The target is 2-dehydropantoate 2-reductase from Pseudomonadota, an enzyme of pantothenate biosynthesis, and the sequence shown may be just one domain of it. The binder is a nanobody.

Target sequence: MLHLTPLHSITFGERDSAAPRARTQAIRDVFAAARFDSVLADNVMQDMWEKFVFITSLASMTCLMRASVGEIVATDEGRALNEAMYGMCAAVSAAAGYPIRAQAHTRGLAFLTQAGSPMTASMLRDLESGGRVEADHIVGDMLRRARAAGVDVWLLRVAHAHLQAYQQRLGRVSRQ

Starting nanobody: EVQLVESGGGLVQAGGSLRLSCVASGITFSDYNSAWYRQPPGNERDWVATIFPKWPFYADSVKGRFTVSRDNAKNTLYLQMNSLEPEDTATYYCWDSDDSIWGQGTLVTVSS

Folding the sequences together gives this model.
């Protein structure tokens, strides 16, 4: 089985990101080279980070609250907490060099604050069925990245601890 | 023409304070996502702070010393920097999520 490793192309693109003064020159250089993998690799990483931020926020909040987005935002603090979680995950993305663009930000926030929305993450369905929560890797990965970047993500830590406590309870119940 | 213009940099002794401003022209700052980054001499650009409408976020290295704010009526993003350290020496850039735009930078030099 062959492993595909696109990271080679990504490394090249990251080196061309520079200060705004050098950015003016880099804009001309990038435009001249726009046919290359480096431009595509940067767009892929940006898209992946924007999705990662959204998916982590949705999974974390719906699992923490055991509720859909609409049920969360109907509570006194739920809308504000969904906004805070999205902001925390977005800050991790910013620290990684991929600040969330306006269109993705507007779309993600709208989904997370939509009154009456039945939206949940697939991780909530696993949790409610009493099974293992495979998406814990997503929440845990964001948390590891936050720690490495020095970003305070207190609500994400709460959501992660909640998932870990669930897994502890699941092991205890299974033994009984 | 769309641009972000940073100002307020300069030379300051350690322990001092500076306030950086970033004024947008040709666009209005978004209500959502603006940020400050810095590039120390000879180093890569580092994240400093992000403001999400209700929520500021800071790198550990500046937390408690720096404050980010935005005044949409003045179309201006601010960075208040207190208790400056020599390690804060860098060119500071603002960023806004509308069209993913960067400013030209303002140099801050903190002497021992």
């Amino acid at each position: 089985m062959l492993h595909l490793t696109p990271l080679h192309s990504i490394t090249f693109g990251e080196r061309d990101s520079a200060a705004p003064r050098a950015r003016t020159q880099a804009i001309r250089d990038v435009f001249a080279a726009a046919r290359f993998d480096s431009v595509l690799a940067d767009n892929v990483m940006q898209d992946m980070w924007e999705k990662f931020v959204f998916i982590t926020s949705l999974a974390s909040m719906t699992c923490l609250m055991r509720a859909s987005v609409g049920e969360i935002v109907a509570t006194d603090e739920g809308r504000a907490l969904n906004e805070a979680m999205y902001g925390m995950c977005a800050a991790v993305s910013a620290a990684a060099g991929y600040p969330i663009r306006a269109q993705a930000h507007t779309r993600g926030l709208a989904f997370l604050t939509q009154a009456g929305s039945p939206m949940t993450a697939s991780m909530l369905r696993d949790l409610e069925s009493g099974g293992r929560v495979e998406a814990d890797h997503i929440v845990g990965d964001m948390l590891r990245r936050a720690r490495a970047a020095g970003v305070d993500v207190w609500l994400l830590r709460v959501a992660h601890a909640h998932l870990q406590a669930y897994q502890q309870r699941l092991g205890r119940v299974s033994r009984q | 023409e769309v641009q972000l213009v940073e100002s307020g940099g300069g030379l300051v002794q350690a322990g001092g304070s500076l306030r950086l401003s970033c004024v947008a022209s040709g666009i209005t700052f978004s209500d959502y996502n603006s940020a400050w980054y810095r590039q120390p001499p000879g180093n890569e650009r580092d994240w400093v702070a992000t403001i999400f409408p209700k929520w500021p976020f800071y790198a550990d290295s500046v937390k408690g010393r720096f404050t980010v704010s935005r005044d949409n009526a003045k179309n201006t993003l601010y960075l208040q920097m207190n208790s400056l350290e020599p390690e804060d020496t860098a060119t500071y850039y603002c960023w806004d999520s509308d069209d993913s735009i960067w400013g030209q930078g303002t140099l801050v030099t903190v002497s021992s």

The site on the target includes a helical stretch from Ala80 to Ala95, a loop carrying Pro99, Ile100 and Arg101, the helical residues Ala102, His105 and Leu109, and a loop from Gly150 to Asp152.

All structures and outcomes here come from computation, and none has been tested by experiment. Residues are numbered sequentially along each chain, not by an antibody scheme. Mutations are always in the nanobody and are made on the working design, the best so far, which at first is the starting sequence.

## Variant 1

Q: Does Asn33Tyr + Trp55Phe retain, exceed or fall short of the working design's predicted binding?

A: It falls short. In CDR1, Asn33 hydrogen-bonds to the backbone of target Ile100, while Trp55 in CDR2 rests against target Ala84. The variant has no reliable modelled pose. Tyrosine may be too long to replace the asparagine's bond, but the two mutations cannot be judged separately.

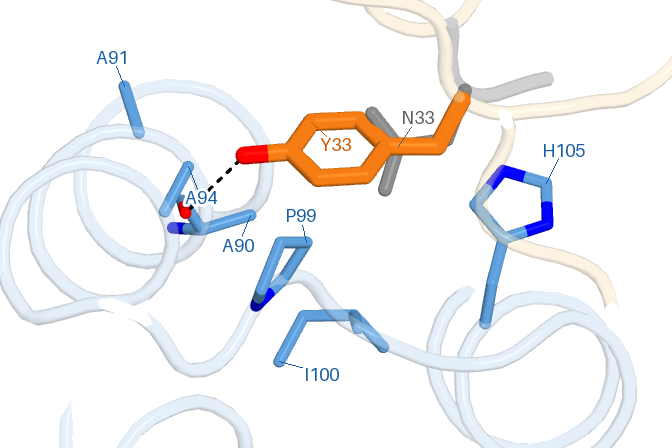
Asn33Tyr near target Pro99, Ile100 and His105, with the old side chain in gray, the new one in orange and target residues in blue. Dashes in these pictures mark polar contacts in a single prediction; the text follows the consensus of the predictions, so the two can differ.

## Variant 2

Q: Is Phe57Met predicted to hurt or help binding?

A: It hurts. Phe57 in CDR2 lies over target Gly87, Met88 and Ala91, and with methionine the nanobody cannot be placed with confidence. Glycine and alanine leave a helix surface open, which probably suits a flat ring better than a flexible chain.

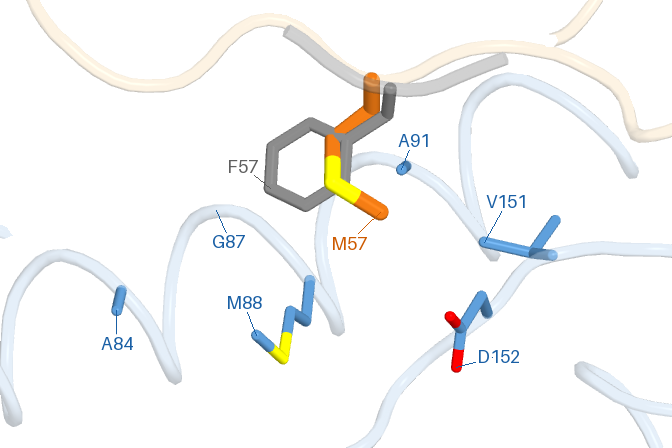
Phe57Met beside target Gly87, Met88 and Ala91.

## Variant 3

Q: Is Ser97Asn expected to bind worse than the working design?

A: Yes, worse. Ser97 in CDR3 sits against target Ala102, and their backbones share a hydrogen bond. No dependable pose emerges for asparagine. Such a close approach may leave little room for a larger side chain.

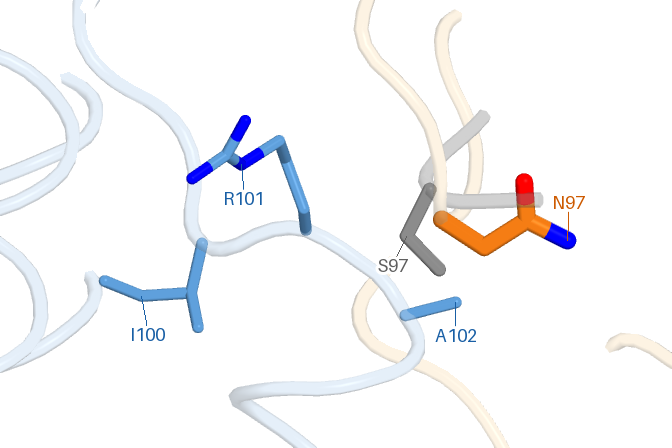
Ser97Asn with target Ile100, Arg101 and Ala102.

## Variant 4

Q: Would you expect Trp95Asp + Ile101Trp to destabilise the complex?

A: Yes, it is likely destabilised. Both positions are in CDR3, where Trp95 packs against target Pro99 and the nanobody's Ile101 has no consistent contact. The variant's placement is uncertain. Trading an aromatic ring, a good partner for proline, for a small charged group is a plausible cause, though the added tryptophan may contribute.

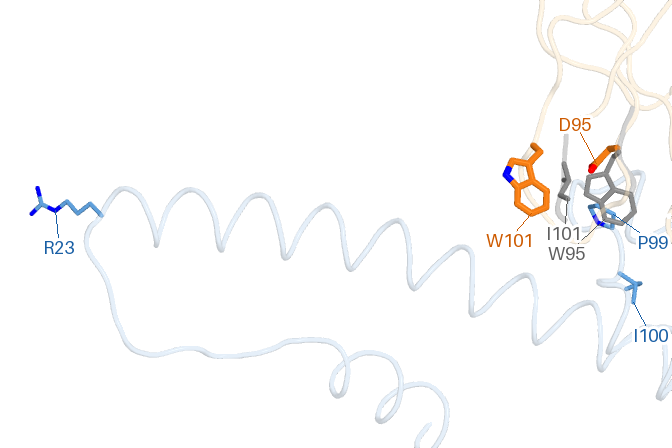
Trp95Asp + Ile101Trp, shown with target Arg23, Pro99 and Ile100.

## Variant 5

Q: If we swap in Asn33Leu + Trp55Ile, does the modelled nanobody hold on any differently?

A: Yes, it loses hold, and no trustworthy pose is found. Leucine is close to asparagine in size, but its side chain cannot hydrogen-bond to the backbone of target Ile100. Isoleucine removes the ring that covers target Ala84. Either loss could be responsible.

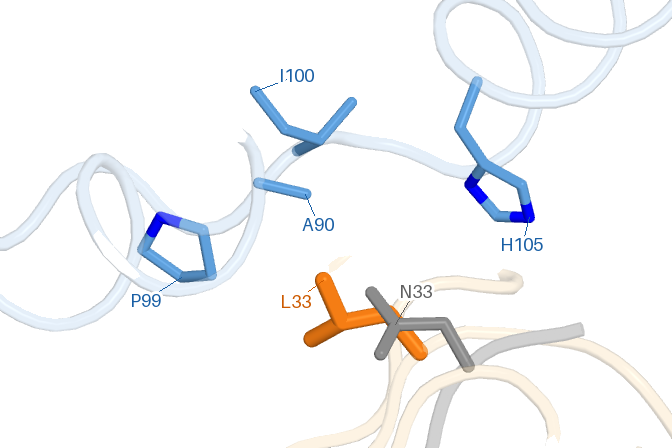
Asn33Leu near target Pro99, Ile100 and His105.

## Variant 6

Q: Does Tyr32Ile + Asn33Tyr match, beat or trail the working design in predicted binding?

A: It trails. These CDR1 neighbours normally contact target His105 and the backbone of target Ile100, respectively, and the variant gives no clear binding arrangement. Every variant so far that replaces Asn33 does worse, which suggests its bond matters, although each carries a second mutation.

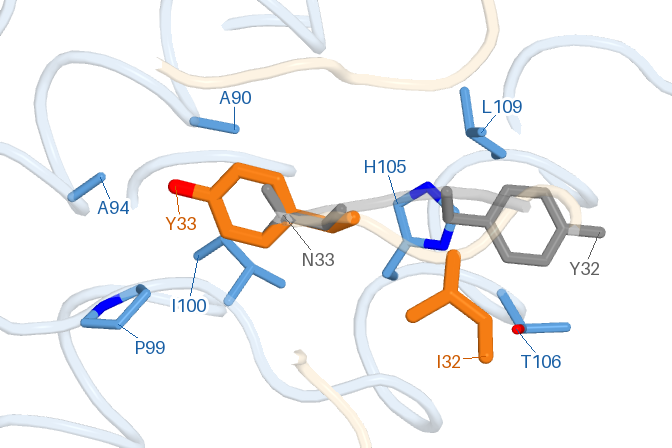
Tyr32Ile + Asn33Tyr near target Ile100, His105 and Leu109.

## Variant 7

Q: Should Pro53Leu hurt or help binding, according to the prediction?

A: It helps greatly. Pro53 in CDR2 makes no steady contact, whereas leucine reaches target Glu83, presumably along the nonpolar part of its side chain. Elsewhere, the nanobody's Phe52 gains contact with target Leu109, its Ser97 hydrogen-bonds to target His105, and its Ser100 meets target Arg101. Framework Trp47 gives up contact with target Ala91.

These scattered changes suggest that the longer side chain, or the release of proline's backbone constraint, lets the whole nanobody settle better. Pro53Leu joins the working design.

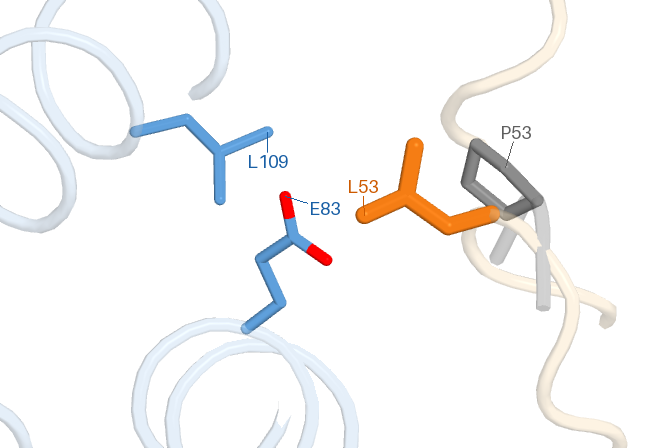
Pro53Leu with target Glu83 and Leu109.

## Variant 8

Q: Is Phe57Glu a worse predicted binder than the working design?

A: Yes, far worse, with no credible pose. Glutamate would bring a charge onto target Gly87, Met88 and Ala91, where nothing can balance it. That burden probably adds to the loss of the ring's packing.

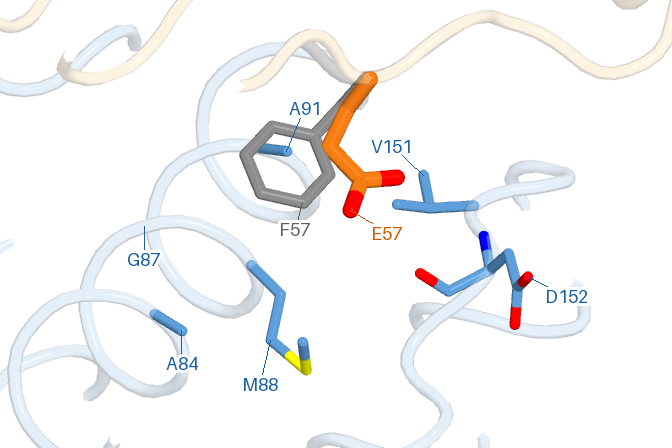
Phe57Glu laid onto the earlier design's pose, by target Gly87, Met88 and Ala91.

## Variant 9

Q: Would you expect Tyr32Val + Trp55Phe to make the complex less stable?

A: Yes, it is likely much less stable. In the working design, Tyr32 touches target His105 and Leu109, and Trp55 spans target Ala80, Glu83 and Ala84. Both replacements are smaller and lack a polar group, but without a reliable pose the contacts cannot show which is at fault.

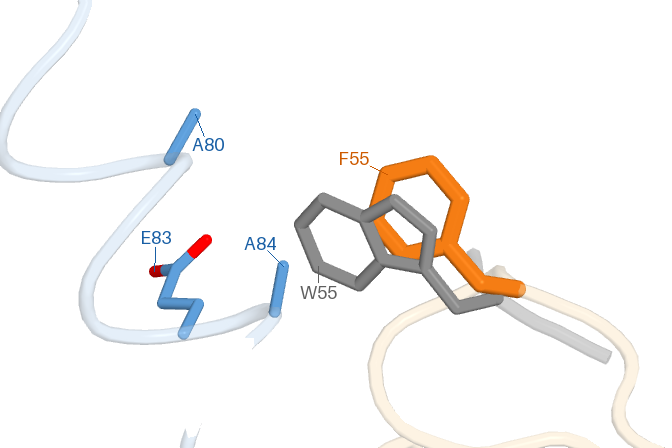
Trp55Phe laid onto the earlier design's pose, near target Ala80, Glu83 and Ala84.

## Variant 10

Q: With Ser97Asp + Ser100Asp swapped in, does the predicted grip on the target change?

A: Yes, it weakens sharply. In CDR3, Asp97 keeps serine's contacts with target Arg101 and Ala102 and its hydrogen bond to target His105, against which it now also packs. However, the backbone hydrogen bond to target Ala102 disappears. The nanobody's Asp100 touches target Arg101 as serine did. The lost bond points to position 97, though this pair alone cannot establish that.

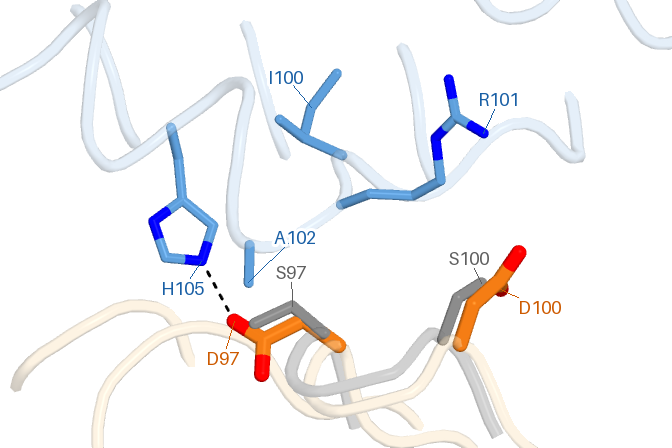
Ser97Asp + Ser100Asp beside target Arg101, Ala102 and His105.

## Variant 11

Q: Does Asn33Val + Phe52Trp retain, exceed or fall short of the working design's computed binding?

A: It falls far short, and its pose is unresolved. Phe52 in CDR2 nestles among target Tyr86, Gly87, Ala90, His105 and Leu109, a space that tryptophan may overfill. Valine also forfeits the side-chain bond to the backbone of target Ile100, so there are two possible causes.

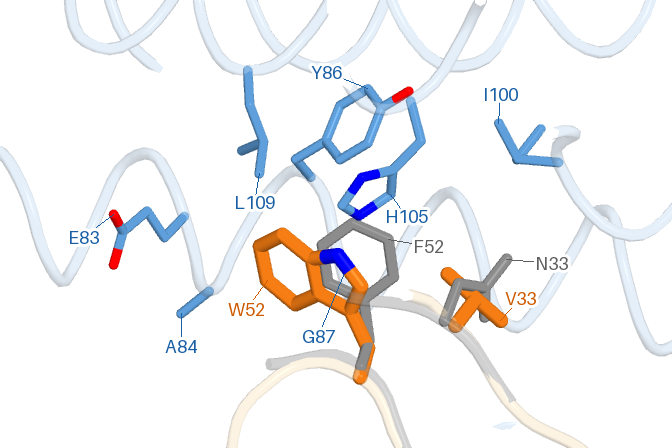
Asn33Val + Phe52Trp among target Tyr86, Gly87, Ile100, His105 and Leu109.

## Variant 12

Q: Does Ser97Thr help or hurt predicted binding?

A: It hurts badly. Threonine keeps the hydroxyl and adds only a methyl group, yet no convincing pose remains. Serine fits against target Arg101 and Ala102 while bonding to the latter's backbone and to target His105. Together with the asparagine and aspartate results, this suggests there is no room to spare.

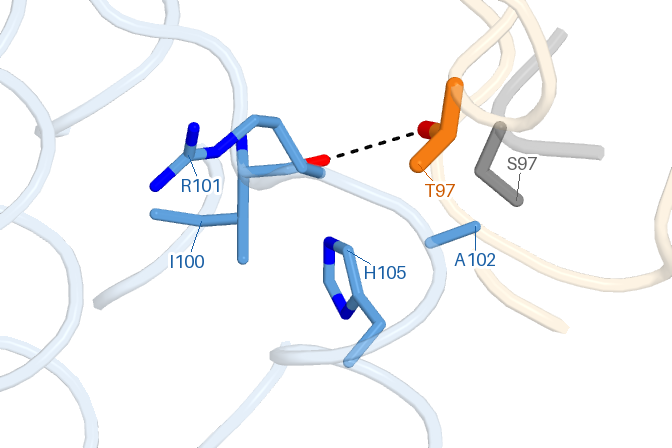
Ser97Thr next to target Arg101, Ala102 and His105.

## Variant 13

Q: Is Phe57Val predicted to be worse at binding than the working design?

A: Yes, much worse, and the nanobody cannot be reliably positioned. Valine is hydrophobic but probably too short to cover target Gly87, Met88 and Ala91. As with methionine, being nonpolar does not seem to be enough.

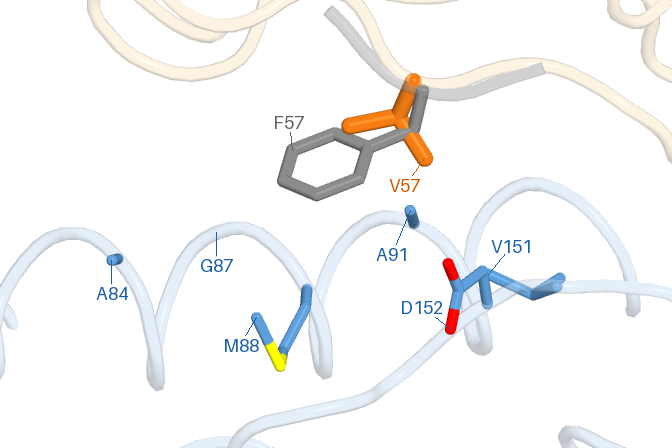
Phe57Val laid onto the earlier design's pose, over target Gly87, Met88 and Ala91.

## Variant 14

Q: Would you expect Leu53His + Phe57Val to destabilise the complex?

A: Yes, likely by a wide margin. Histidine replaces the leucine that rests on target Glu83, valine again removes the ring from target Gly87, Met88 and Ala91, and no firm pose results. Phe57Val is very damaging alone, so we learn only that histidine does not rescue it.

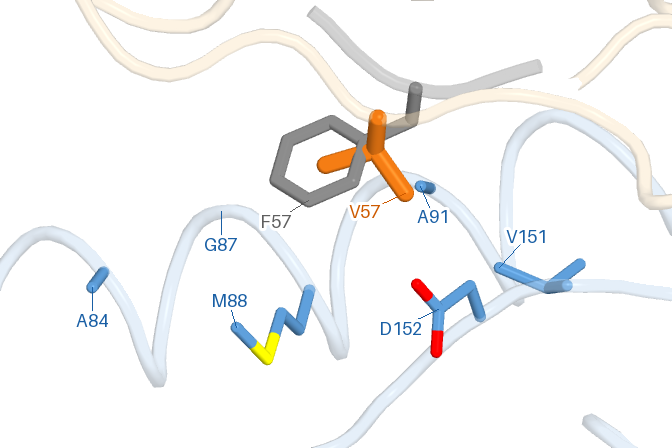
Phe57Val near target Gly87, Met88 and Ala91.

## Variant 15

Q: If we swap in Asp98Glu + Ser100Asp, is the nanobody expected to hold on any differently?

A: Yes, it holds on better. In CDR3, Glu98 only grazes target Ala102, as aspartate did, and Asp100 keeps serine's contact with target Arg101. The nanobody's Trp55 loses contact with target Ala80.

The contacts do not explain the gain. A negative charge near arginine may be favorable, but no salt bridge appears and neither mutation is tested alone. The result does strengthen the case against Ser97Asp in variant 10. Both Asp98Glu and Ser100Asp are carried forward.

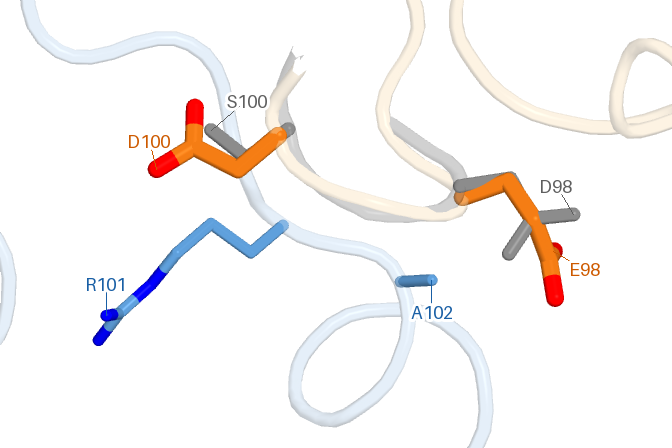
Asp98Glu + Ser100Asp with target Arg101 and Ala102.

## Variant 16

Q: Does Tyr32Val + Trp55Tyr equal, exceed or fall below the working design's predicted binding?

A: It exceeds it. Val32 still touches target His105 but no longer reaches target Leu109, while Tyr55 rests on target Ala84 as tryptophan did. No added contact accounts for the improvement.

Variant 9 pairs the same valine with Phe55 and does far worse. Tyrosine and tryptophan both offer a ring with a polar group, which may suit position 55, but the CDR3 background also differs between the two variants. Tyr32Val and Trp55Tyr both enter the working design.

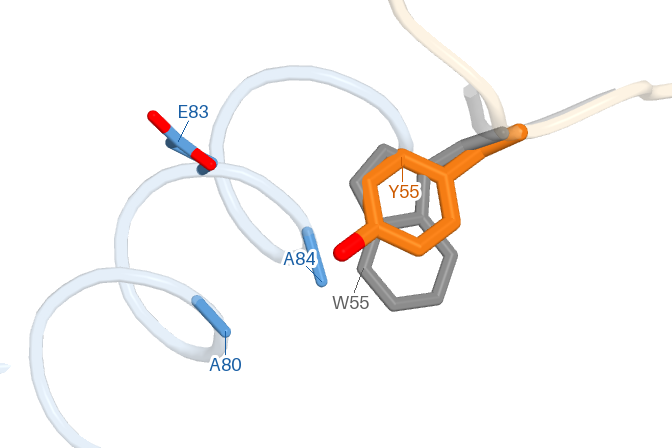
Trp55Tyr beside target Ala80, Glu83 and Ala84.

## Variant 17

Q: Is Phe52Asn + Phe57Arg expected to hurt or help binding?

A: It hurts severely, leaving no well-defined pose. The two CDR2 rings together cover target Tyr86, Gly87, Met88, Ala90, Ala91, His105 and Leu109. Replacing them with a polar and a charged side chain probably dismantles the hydrophobic centre of the interface, though the share of each is unknown.

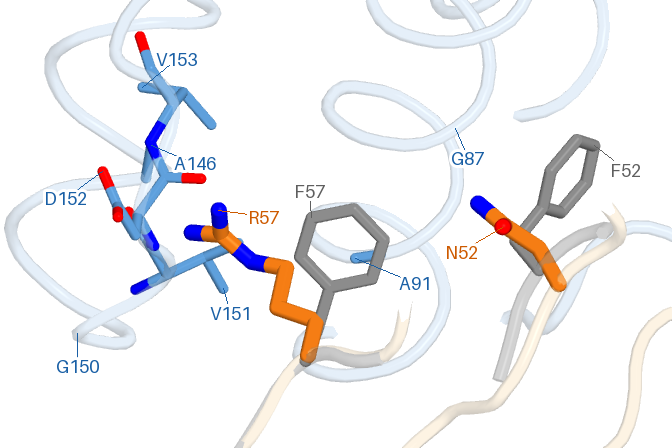
Phe52Asn + Phe57Arg laid onto the earlier design's pose, with target Gly87, Ala91, Val151 and Asp152.

## Variant 18

Q: Is Thr50Asp worse than the working design in predicted binding?

A: Yes, far worse. Thr50 in CDR2 only brushes target Ala94, yet aspartate leaves the pose in doubt. So light a contact hardly explains the loss. The charge may be buried against the target's alanines without a partner, or it may disturb the nanobody itself.

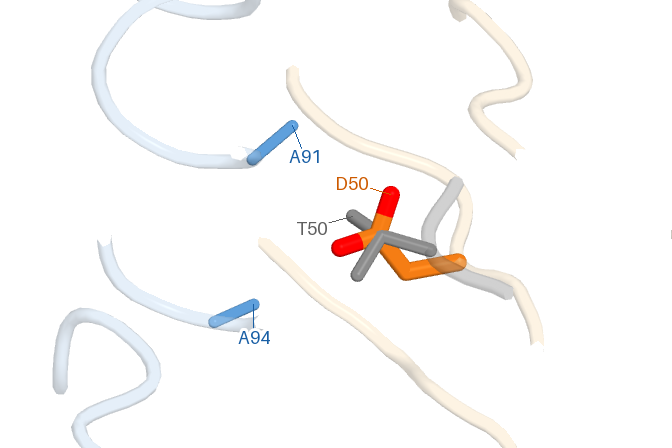
Thr50Asp laid onto the earlier design's pose, near target Ala91 and Ala94.

## The final design

The best design is variant 16, which carries Tyr32Val + Pro53Leu + Trp55Tyr + Asp98Glu + Ser100Asp. It is predicted to bind far better than the starting nanobody, with a confidently modelled interface.

Final sequence: EVQLVESGGGLVQAGGSLRLSCVASGITFSDVNSAWYRQPPGNERDWVATIFLKYPFYADSVKGRFTVSRDNAKNTLYLQMNSLEPEDTATYYCWDSEDDIWGQGTLVTVSS

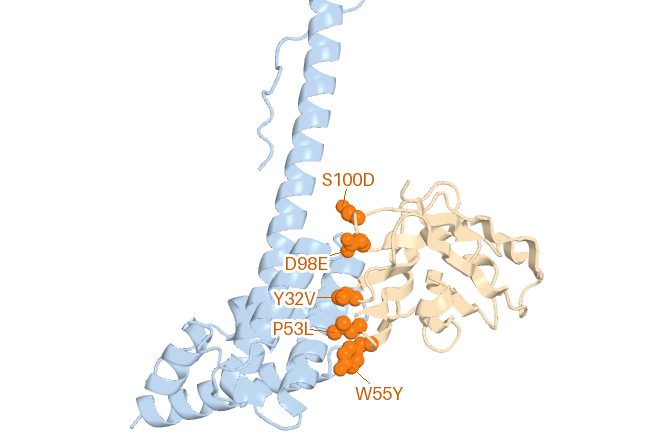
The whole final complex, with the target in pale blue, the nanobody in pale orange and the side chains that differ from the start as orange spheres.

## What this target wants

The predictions favor broad nonpolar cover for the target's alanine-rich helix, supplied by CDR2. That means phenylalanine at 57 over target Gly87, Met88 and Ala91, and phenylalanine at 52 between target Tyr86 and Leu109. Leucine at 53, against target Glu83, is the one single mutation shown to give a gain. Tyrosine or tryptophan at 55 covers target Ala84.

They also favor small polar side chains where the nanobody meets the target's backbone: serine at 97 by target Ala102 and His105, and asparagine at 33 for target Ile100. Tryptophan at 95 suits target Pro99. The evidence at 33, 52, 55 and 95 comes only from paired mutations, as does the support for Val32, Glu98 and Asp100.

The nanobody's framework completes the modelled interface, although it is never varied. Tyr37 bonds to the backbone of target Ala94, Trp47 lies against target Ala94, Ala95 and Val151, and Asp60 and Lys63 meet target Gly150.

The predictions argue against removing the ring at 57, enlarging Ser97 even by a methyl group, and placing a charge against the nonpolar helix at 50 or 57. An added negative charge is accommodated at nanobody position 100, beside target Arg101.